Stepwise mutation of a nanobody against an MmcQ/YjbR family protein

The target was a putative DNA-binding protein of the MmcQ/YjbR family, from the Bacteroidota/Chlorobiota group.

Target sequence: MSVEEIQNICRQLPTVTEDIKWGHDLVFSVGEKMFCVVGLDQSPTTASFKVRDDEFEEISNSPGFKPAPYVARYKWVLIEDVNKMKKADWEKYLLQSYELVKNKLPLKVRK

Starting nanobody, numbered sequentially along the chain: EVQLVESGGGLVQAGGSLRLSCVASGIDDGLVFMAWYRQPPGNERDWVATIYGDRTYYADSVKGRFTVSRDNAKNTLYLQMNSLEPEDTATYYCWDPMLAIWGQGTLVTVSS

Co-folded model of the target and the binder:
């Protein structure tokens, strides 16, 4: 899974913005809230995203995953190598993160 | 309710220093992931600095002159600005990236 493939998945979602933040991270947002962060300065490339409350413990304890540092209370996980997950799983989790973040926005921003 | 309130702005001569404060309320995590942005007159907000855990990051234009820090006991984020230049004139905002919450801003004017 490449950074370009992650970009292509996120760009298909409605109202997604993408930006380089802190000089190093590729950040995807909806309504100014982040839903995926790609660590471009990491080797191998890492990514973080939001998961459901009921799957957080299982995913964050899975091989190649951990609770995202400092933001785990928001149910974010970090994958230590973006190549450790298949494209189909990326499509599922990126859409899921996007929807979880979007559904907490004010109604007028969601539209 | 989470609220961010900036203070410490003002008029300062070029080469001078200011320390900005951002007092947070309703945040219990010790301000571990916070950022400073600035908006020069008539321009968009530009990223200035970020604190993430024990790491700090700076825009190239402020490296070596600005320092971000926090005091968890006061729930306060700081931006120490040294060797100020007229180009540093802007309204400065603190920002919580996870909650997507901005402060009201504090104006810094650097005169020659």
């Amino acid at each position: 899974m490449s950074v370009e493939e992650i970009q292509n998945i996120c760009r298909q979602l409605p109202t997604v913005t993408e930006d380089i933040k802190w000089g190093h991270d590729l950040v995807f947002s909806v309504g100014e809230k982040m839903f995926c962060v790609v660590g471009l300065d990491q080797s191998p490339t890492t990514a973080s995203f939001k998961v459901r409350d009921d799957e957080f413990e299982e995913i964050s304890n899975s091989p190649g995953f951990k609770p995202a540092p400092y933001v785990a209370r928001y149910k974010w996980v970090l994958i230590e190598d973006v190549n450790k997950m298949k494209k189909a799983d990326w499509e599922k989790y990126l859409l899921q993160s996007y929807e979880l973040v979007k559904n907490k926005l004010p109604l007028k921003v969601r539209k | 309710e989470v609220q961010l309130v900036e203070s410490g702005g003002g008029l300062v001569q070029a080469g001078g220093s200011l320390r900005l404060s951002c007092v947070a309320s309703g945040i219990d995590d010790g301000l571990v992931f916070m950022a400073w942005y600035r908006q020069p007159p008539g321009n968009e907000r530009d990223w200035v600095a970020t604190i993430y855990g024990d790491r700090t990051y700076y825009a190239d234009s402020v490296k070596g002159r600005f320092t971000v820090s926090r005091d968890n006991a006061k729930n306060t984020l700081y931006l120490q600005m040294n060797s100020l230049e007229p180009e540093d004139t802007a309204t400065y905002y603190c920002w919580d990236p996870m909650l997507a919450i901005w402060g009201q801003g504090t104006l810094v004017t650097v005169s020659s």

All structures and binding effects described here were predicted by computation, not measured.

The first step was M98->Y, which our model suggested would hinder recognition of the target. In CDR3 of the binder, M98 had rested against target residues V71, Y74 and W76, whereas the tyrosine variant could not be placed reliably on the target. A flexible methionine may fit among these side chains more easily than a rigid ring.

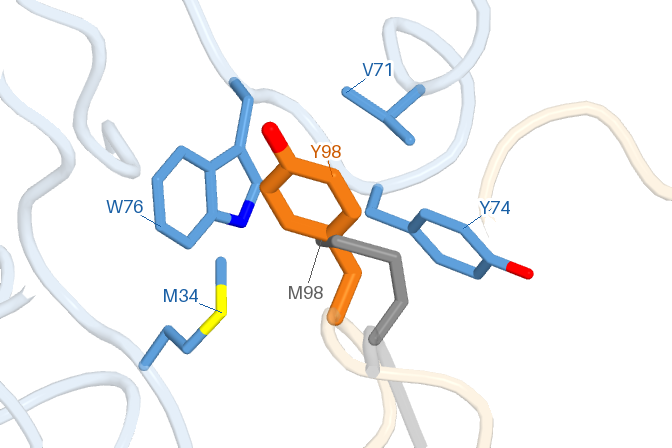
M98->Y with target M34, V71, Y74 and W76, showing the old side chain in gray, the new one in orange and target residues in blue. Throughout, dashed lines are the polar contacts of just the one model drawn; some don't hold up in repeat predictions, and the text doesn't count them.

After G53->H in CDR2, predicted binding deteriorated. The glycine had only grazed target Y70, and histidine left the binding arrangement uncertain. So slight a contact explained little, although the loop may need glycine's small size or backbone freedom.

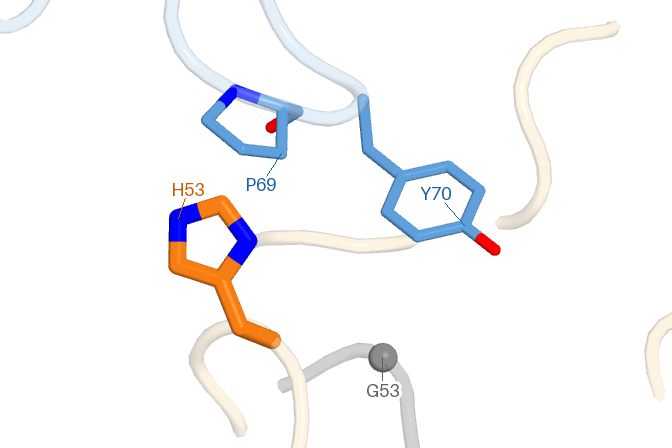
G53->H with target P69 and Y70.

Applied to the parent sequence, W95->T was predicted to disfavor binding. This CDR3 tryptophan had made only marginal contact with target E32, yet no dependable complex emerged without it. Its large ring may have supported the binder's own loop structure.

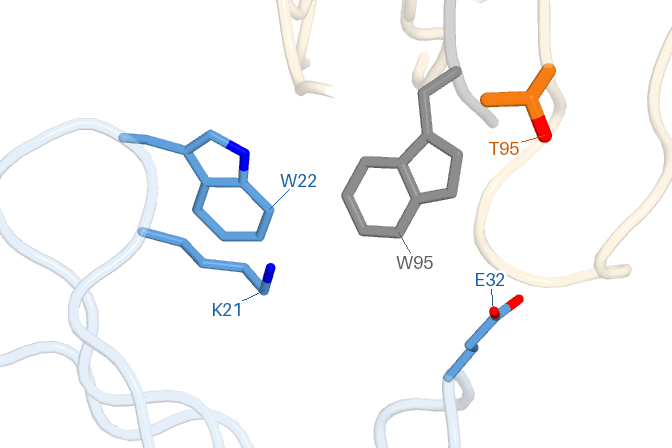
W95->T with target K21, W22 and E32.

The binder carrying Y52->I underperformed the parent sequence in modelled binding. Y52, in CDR2, had hydrogen-bonded to the backbone of target P69 and lain against target Y70. Isoleucine has neither a hydroxyl nor an aromatic ring, and the variant had no well-defined position on the target.

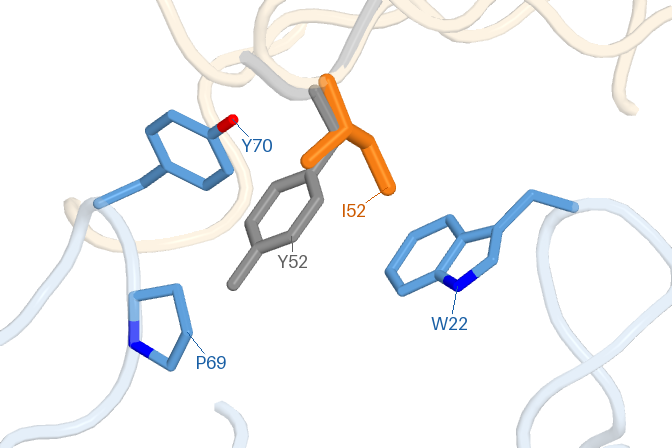
Y52->I with target W22, P69 and Y70.

Our model suggested that Y52->S also hindered recognition, again leaving the complex uncertain. Serine retained a hydroxyl, but probably on too short a side chain to reach the target P69 backbone or cover Y70.

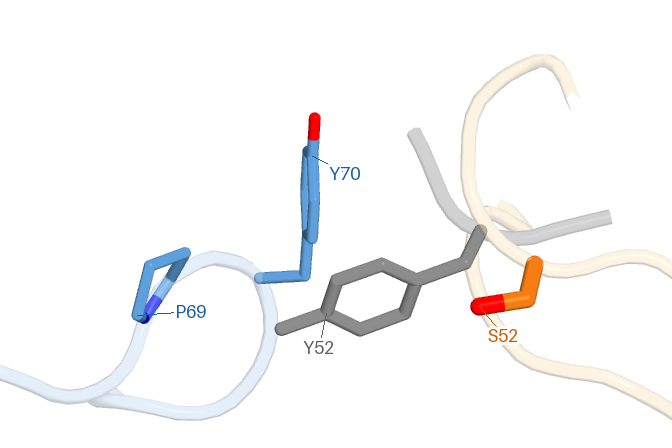
Y52->S with target P69 and Y70.

Following D54->Y in CDR2, computed binding remained comparable. Aspartate and tyrosine both merely brushed target Y70, so the added ring found no substantial surface to pack against.

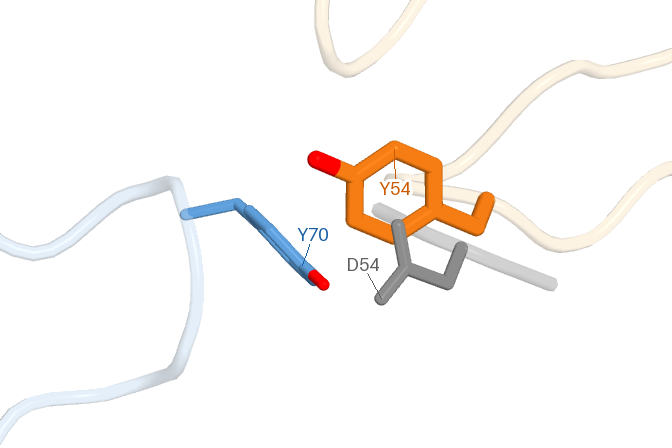
D54->Y with target Y70.

In the next step, D54->E was predicted to be binding-neutral. The longer acid stayed at the fringe of target Y70. Together, the two substitutions suggested that binder position 54 contributed little to the interface.

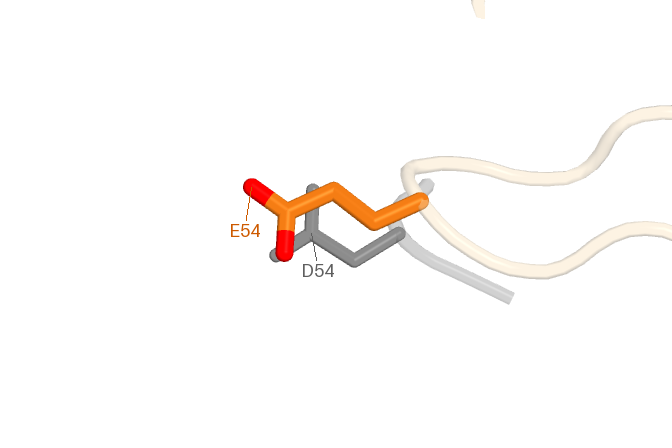
D54->E, with no target residue near enough to be drawn.

The variant with L99->N in CDR3 roughly matched the parent sequence in predicted binding. Leucine had packed against target Y74, while asparagine hydrogen-bonded to it instead. One interaction apparently compensated for the other, and the parent sequence was retained.

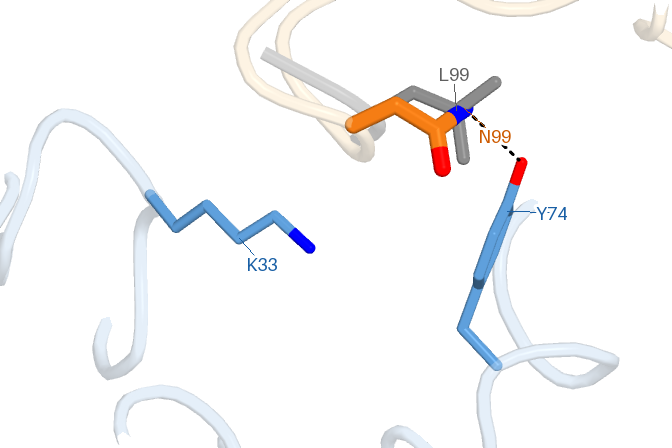
L99->N with target K33 and Y74.

According to our model, F33->M hindered recognition of the target. F33, in CDR1, had contacted the hydrophobic target residues W22, M34 and V71, but methionine yielded no reliable complex. Hydrophobicity alone seemed insufficient where a broad, flat ring had fitted.

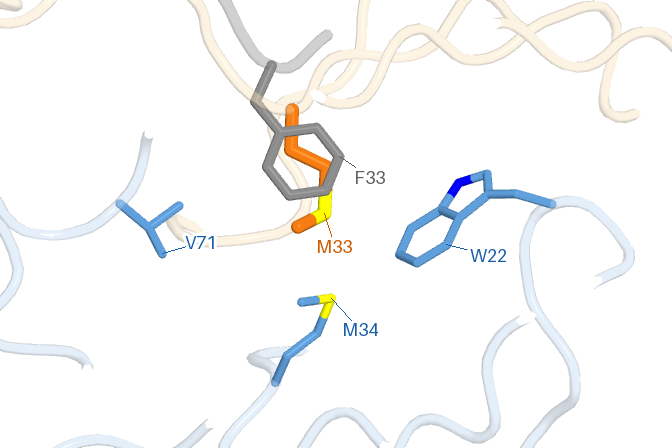
F33->M with target W22, M34 and V71.

After V32->E in CDR1, predicted binding improved, and this variant became the parent sequence. Both valine and glutamate packed against target Y70, so the contacts did not explain the gain. Glutamate may have suited a partly exposed site, offering its methylene groups to the ring and its charge to water.

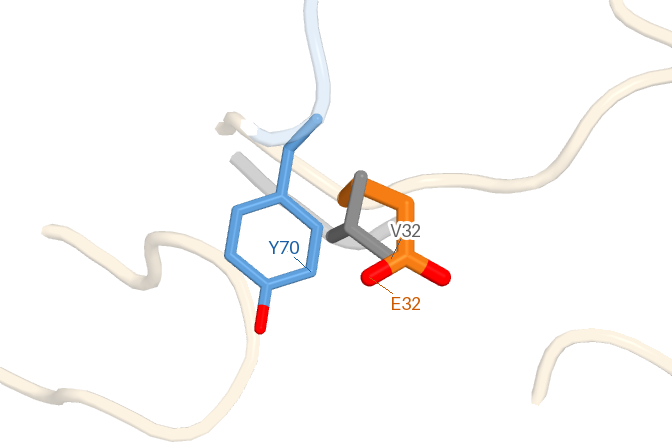
V32->E with target Y70.

Applied to the new parent sequence, F33->M strongly disfavored binding in the model. The phenylalanine had again touched target W22, M34 and V71, and its replacement again left the binder without a clear placement. Glutamate at the neighboring position had evidently not made the ring dispensable.

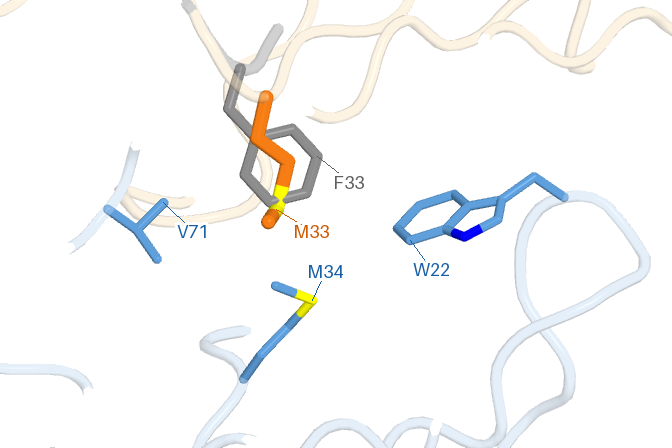
F33->M in the binder carrying E32, with target W22, M34 and V71.

The binder carrying L99->F fell far short of the parent sequence in predicted binding. Leucine had lain against target Y74, but phenylalanine gave no trustworthy arrangement. Although aromatic rings often pair well, this one may have been too bulky or rigid for the site.

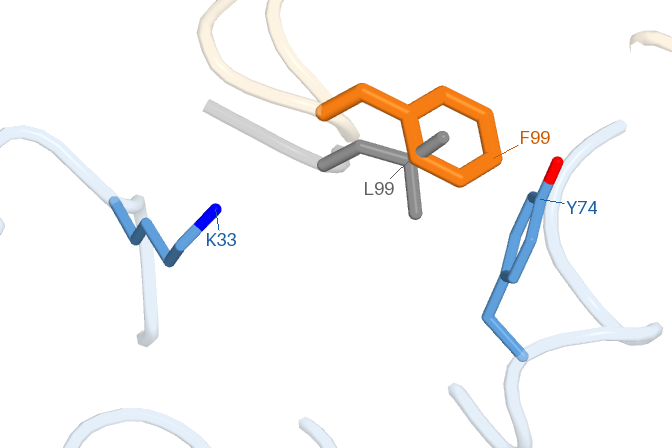
L99->F with target K33 and Y74.

Our model suggested that L99->E enhanced recognition, and the mutation joined V32->E in the parent sequence. Glutamate preserved leucine's packing against target Y74 and added a hydrogen bond to it. This combination, which asparagine had not achieved, may have contributed, as may a negative charge in the vicinity of target K33.

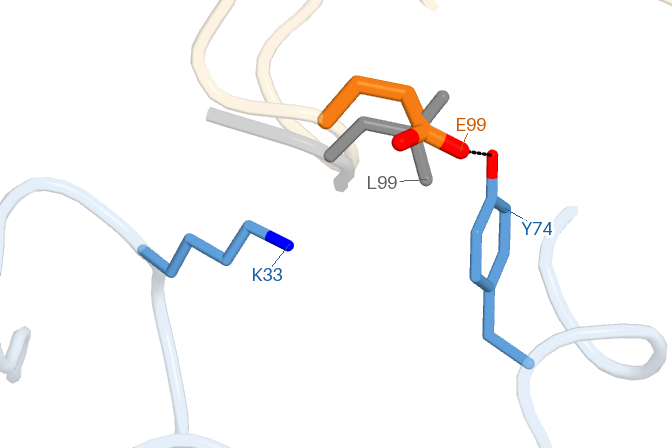
L99->E with target K33 and Y74.

After the reversion E32->V in the binder, computed binding deteriorated. Position 32 still packed against target Y70, but binder F33 lost contact with target V71. The choice at position 32 may therefore have influenced how CDR1 sat on the target, and glutamate was kept.

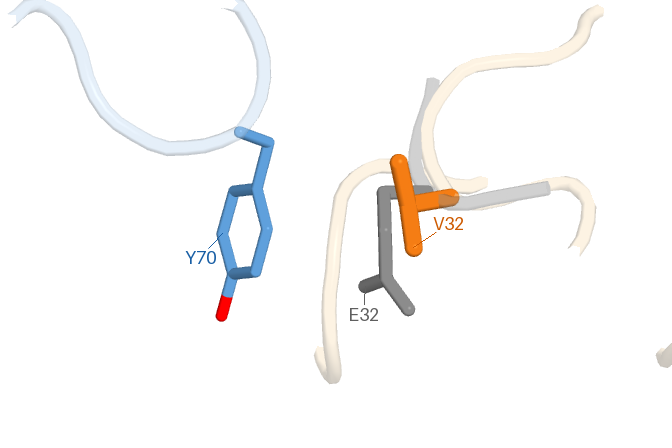
Binder E32->V with target Y70.

Applied to the parent sequence, Y57->D in CDR2 was predicted to favor binding strongly, and it was carried forward. Tyrosine had packed against target W22 and H24, whereas aspartate hydrogen-bonded to H24. Binder R55 also joined the interface, packing against and hydrogen-bonding to target H24 and forming a salt bridge with target D41. The smaller, acidic residue probably made room for the arginine or helped orient it, so part of the benefit may have come from a residue that was never mutated.

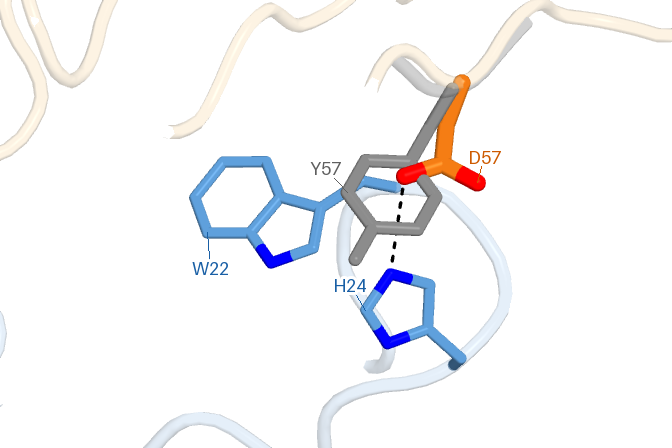
Y57->D with target W22 and H24.

The variant with Y52->V underperformed this parent sequence in modelled binding. Valine still touched target Y70, but lost tyrosine's packing against target P69 and the hydrogen bond to its backbone. As with isoleucine and serine, the result pointed to a need for a ring with a hydroxyl at its tip.

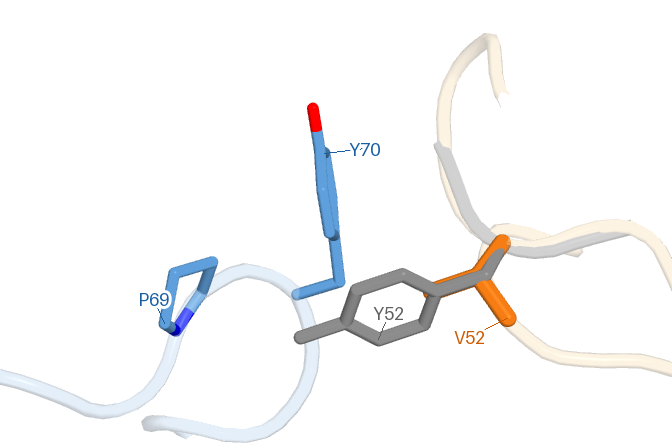
Y52->V with target P69 and Y70.

Our model suggested that E99->Q greatly hindered recognition. Glutamine kept the hydrogen bond to target Y74 but lost the packing against it. Because the two side chains are nearly the same shape, the negative charge probably mattered, perhaps through attraction to target K33, although no salt bridge was modelled. A hydrogen bond alone, whether from asparagine or glutamine, had brought no predicted gain.

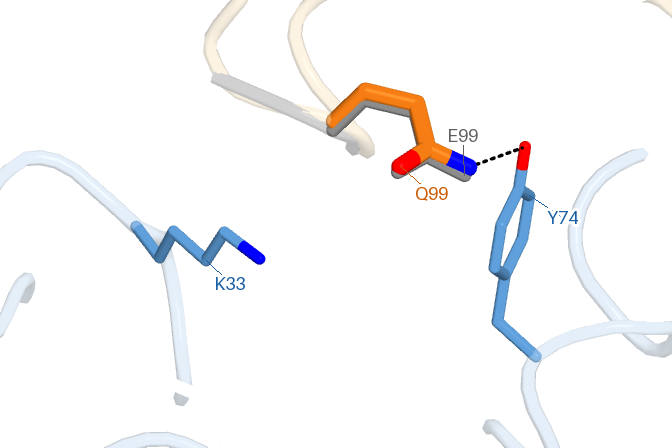
E99->Q with target K33 and Y74.

The best design overall carried V32->E + Y57->D + L99->E. Its predicted binding was far better than that of the starting nanobody, and its interface was modelled with confidence.

Final sequence: EVQLVESGGGLVQAGGSLRLSCVASGIDDGLEFMAWYRQPPGNERDWVATIYGDRTDYADSVKGRFTVSRDNAKNTLYLQMNSLEPEDTATYYCWDPMEAIWGQGTLVTVSS

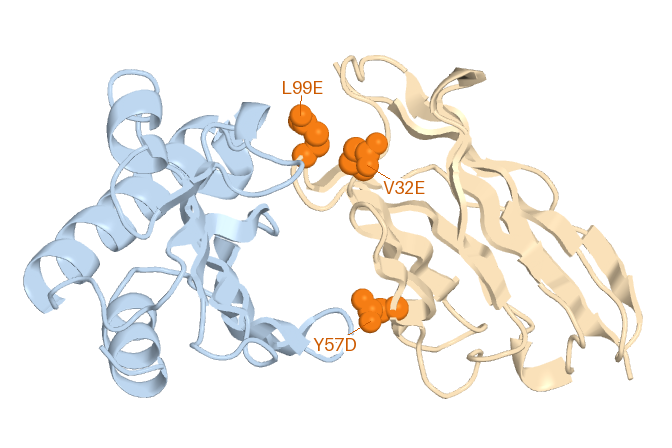
The whole final complex, with the target in pale blue, the binder in pale orange and the side chains that differ from the start as orange spheres.

Against this target, the predictions favored a hydrophobic and aromatic core. Binder F33 supplied a flat ring against target W22 and M34, M98 a flexible chain against target V71, Y74 and W76, and Y52 both packing and a backbone hydrogen bond at target P69 and Y70. Binder W47, T50 and P97 also contacted target W22, A100 touched target E32 and K33, and D29 formed a salt bridge with target R73, but these positions were not varied.

Around that core, the predictions favored acidic side chains at particular binder positions: glutamate at 32 against target Y70, glutamate at 99 against target Y74, and aspartate at 57 beside target H24, with binder R55 reaching target H24 and D41. Position 54 tolerated both substitutions tried. The changes to avoid, according to the model, were removing the rings at 33, 52 or 95, introducing the rings tried at 53, 98 or 99, and giving up the glutamate at 32 or 99.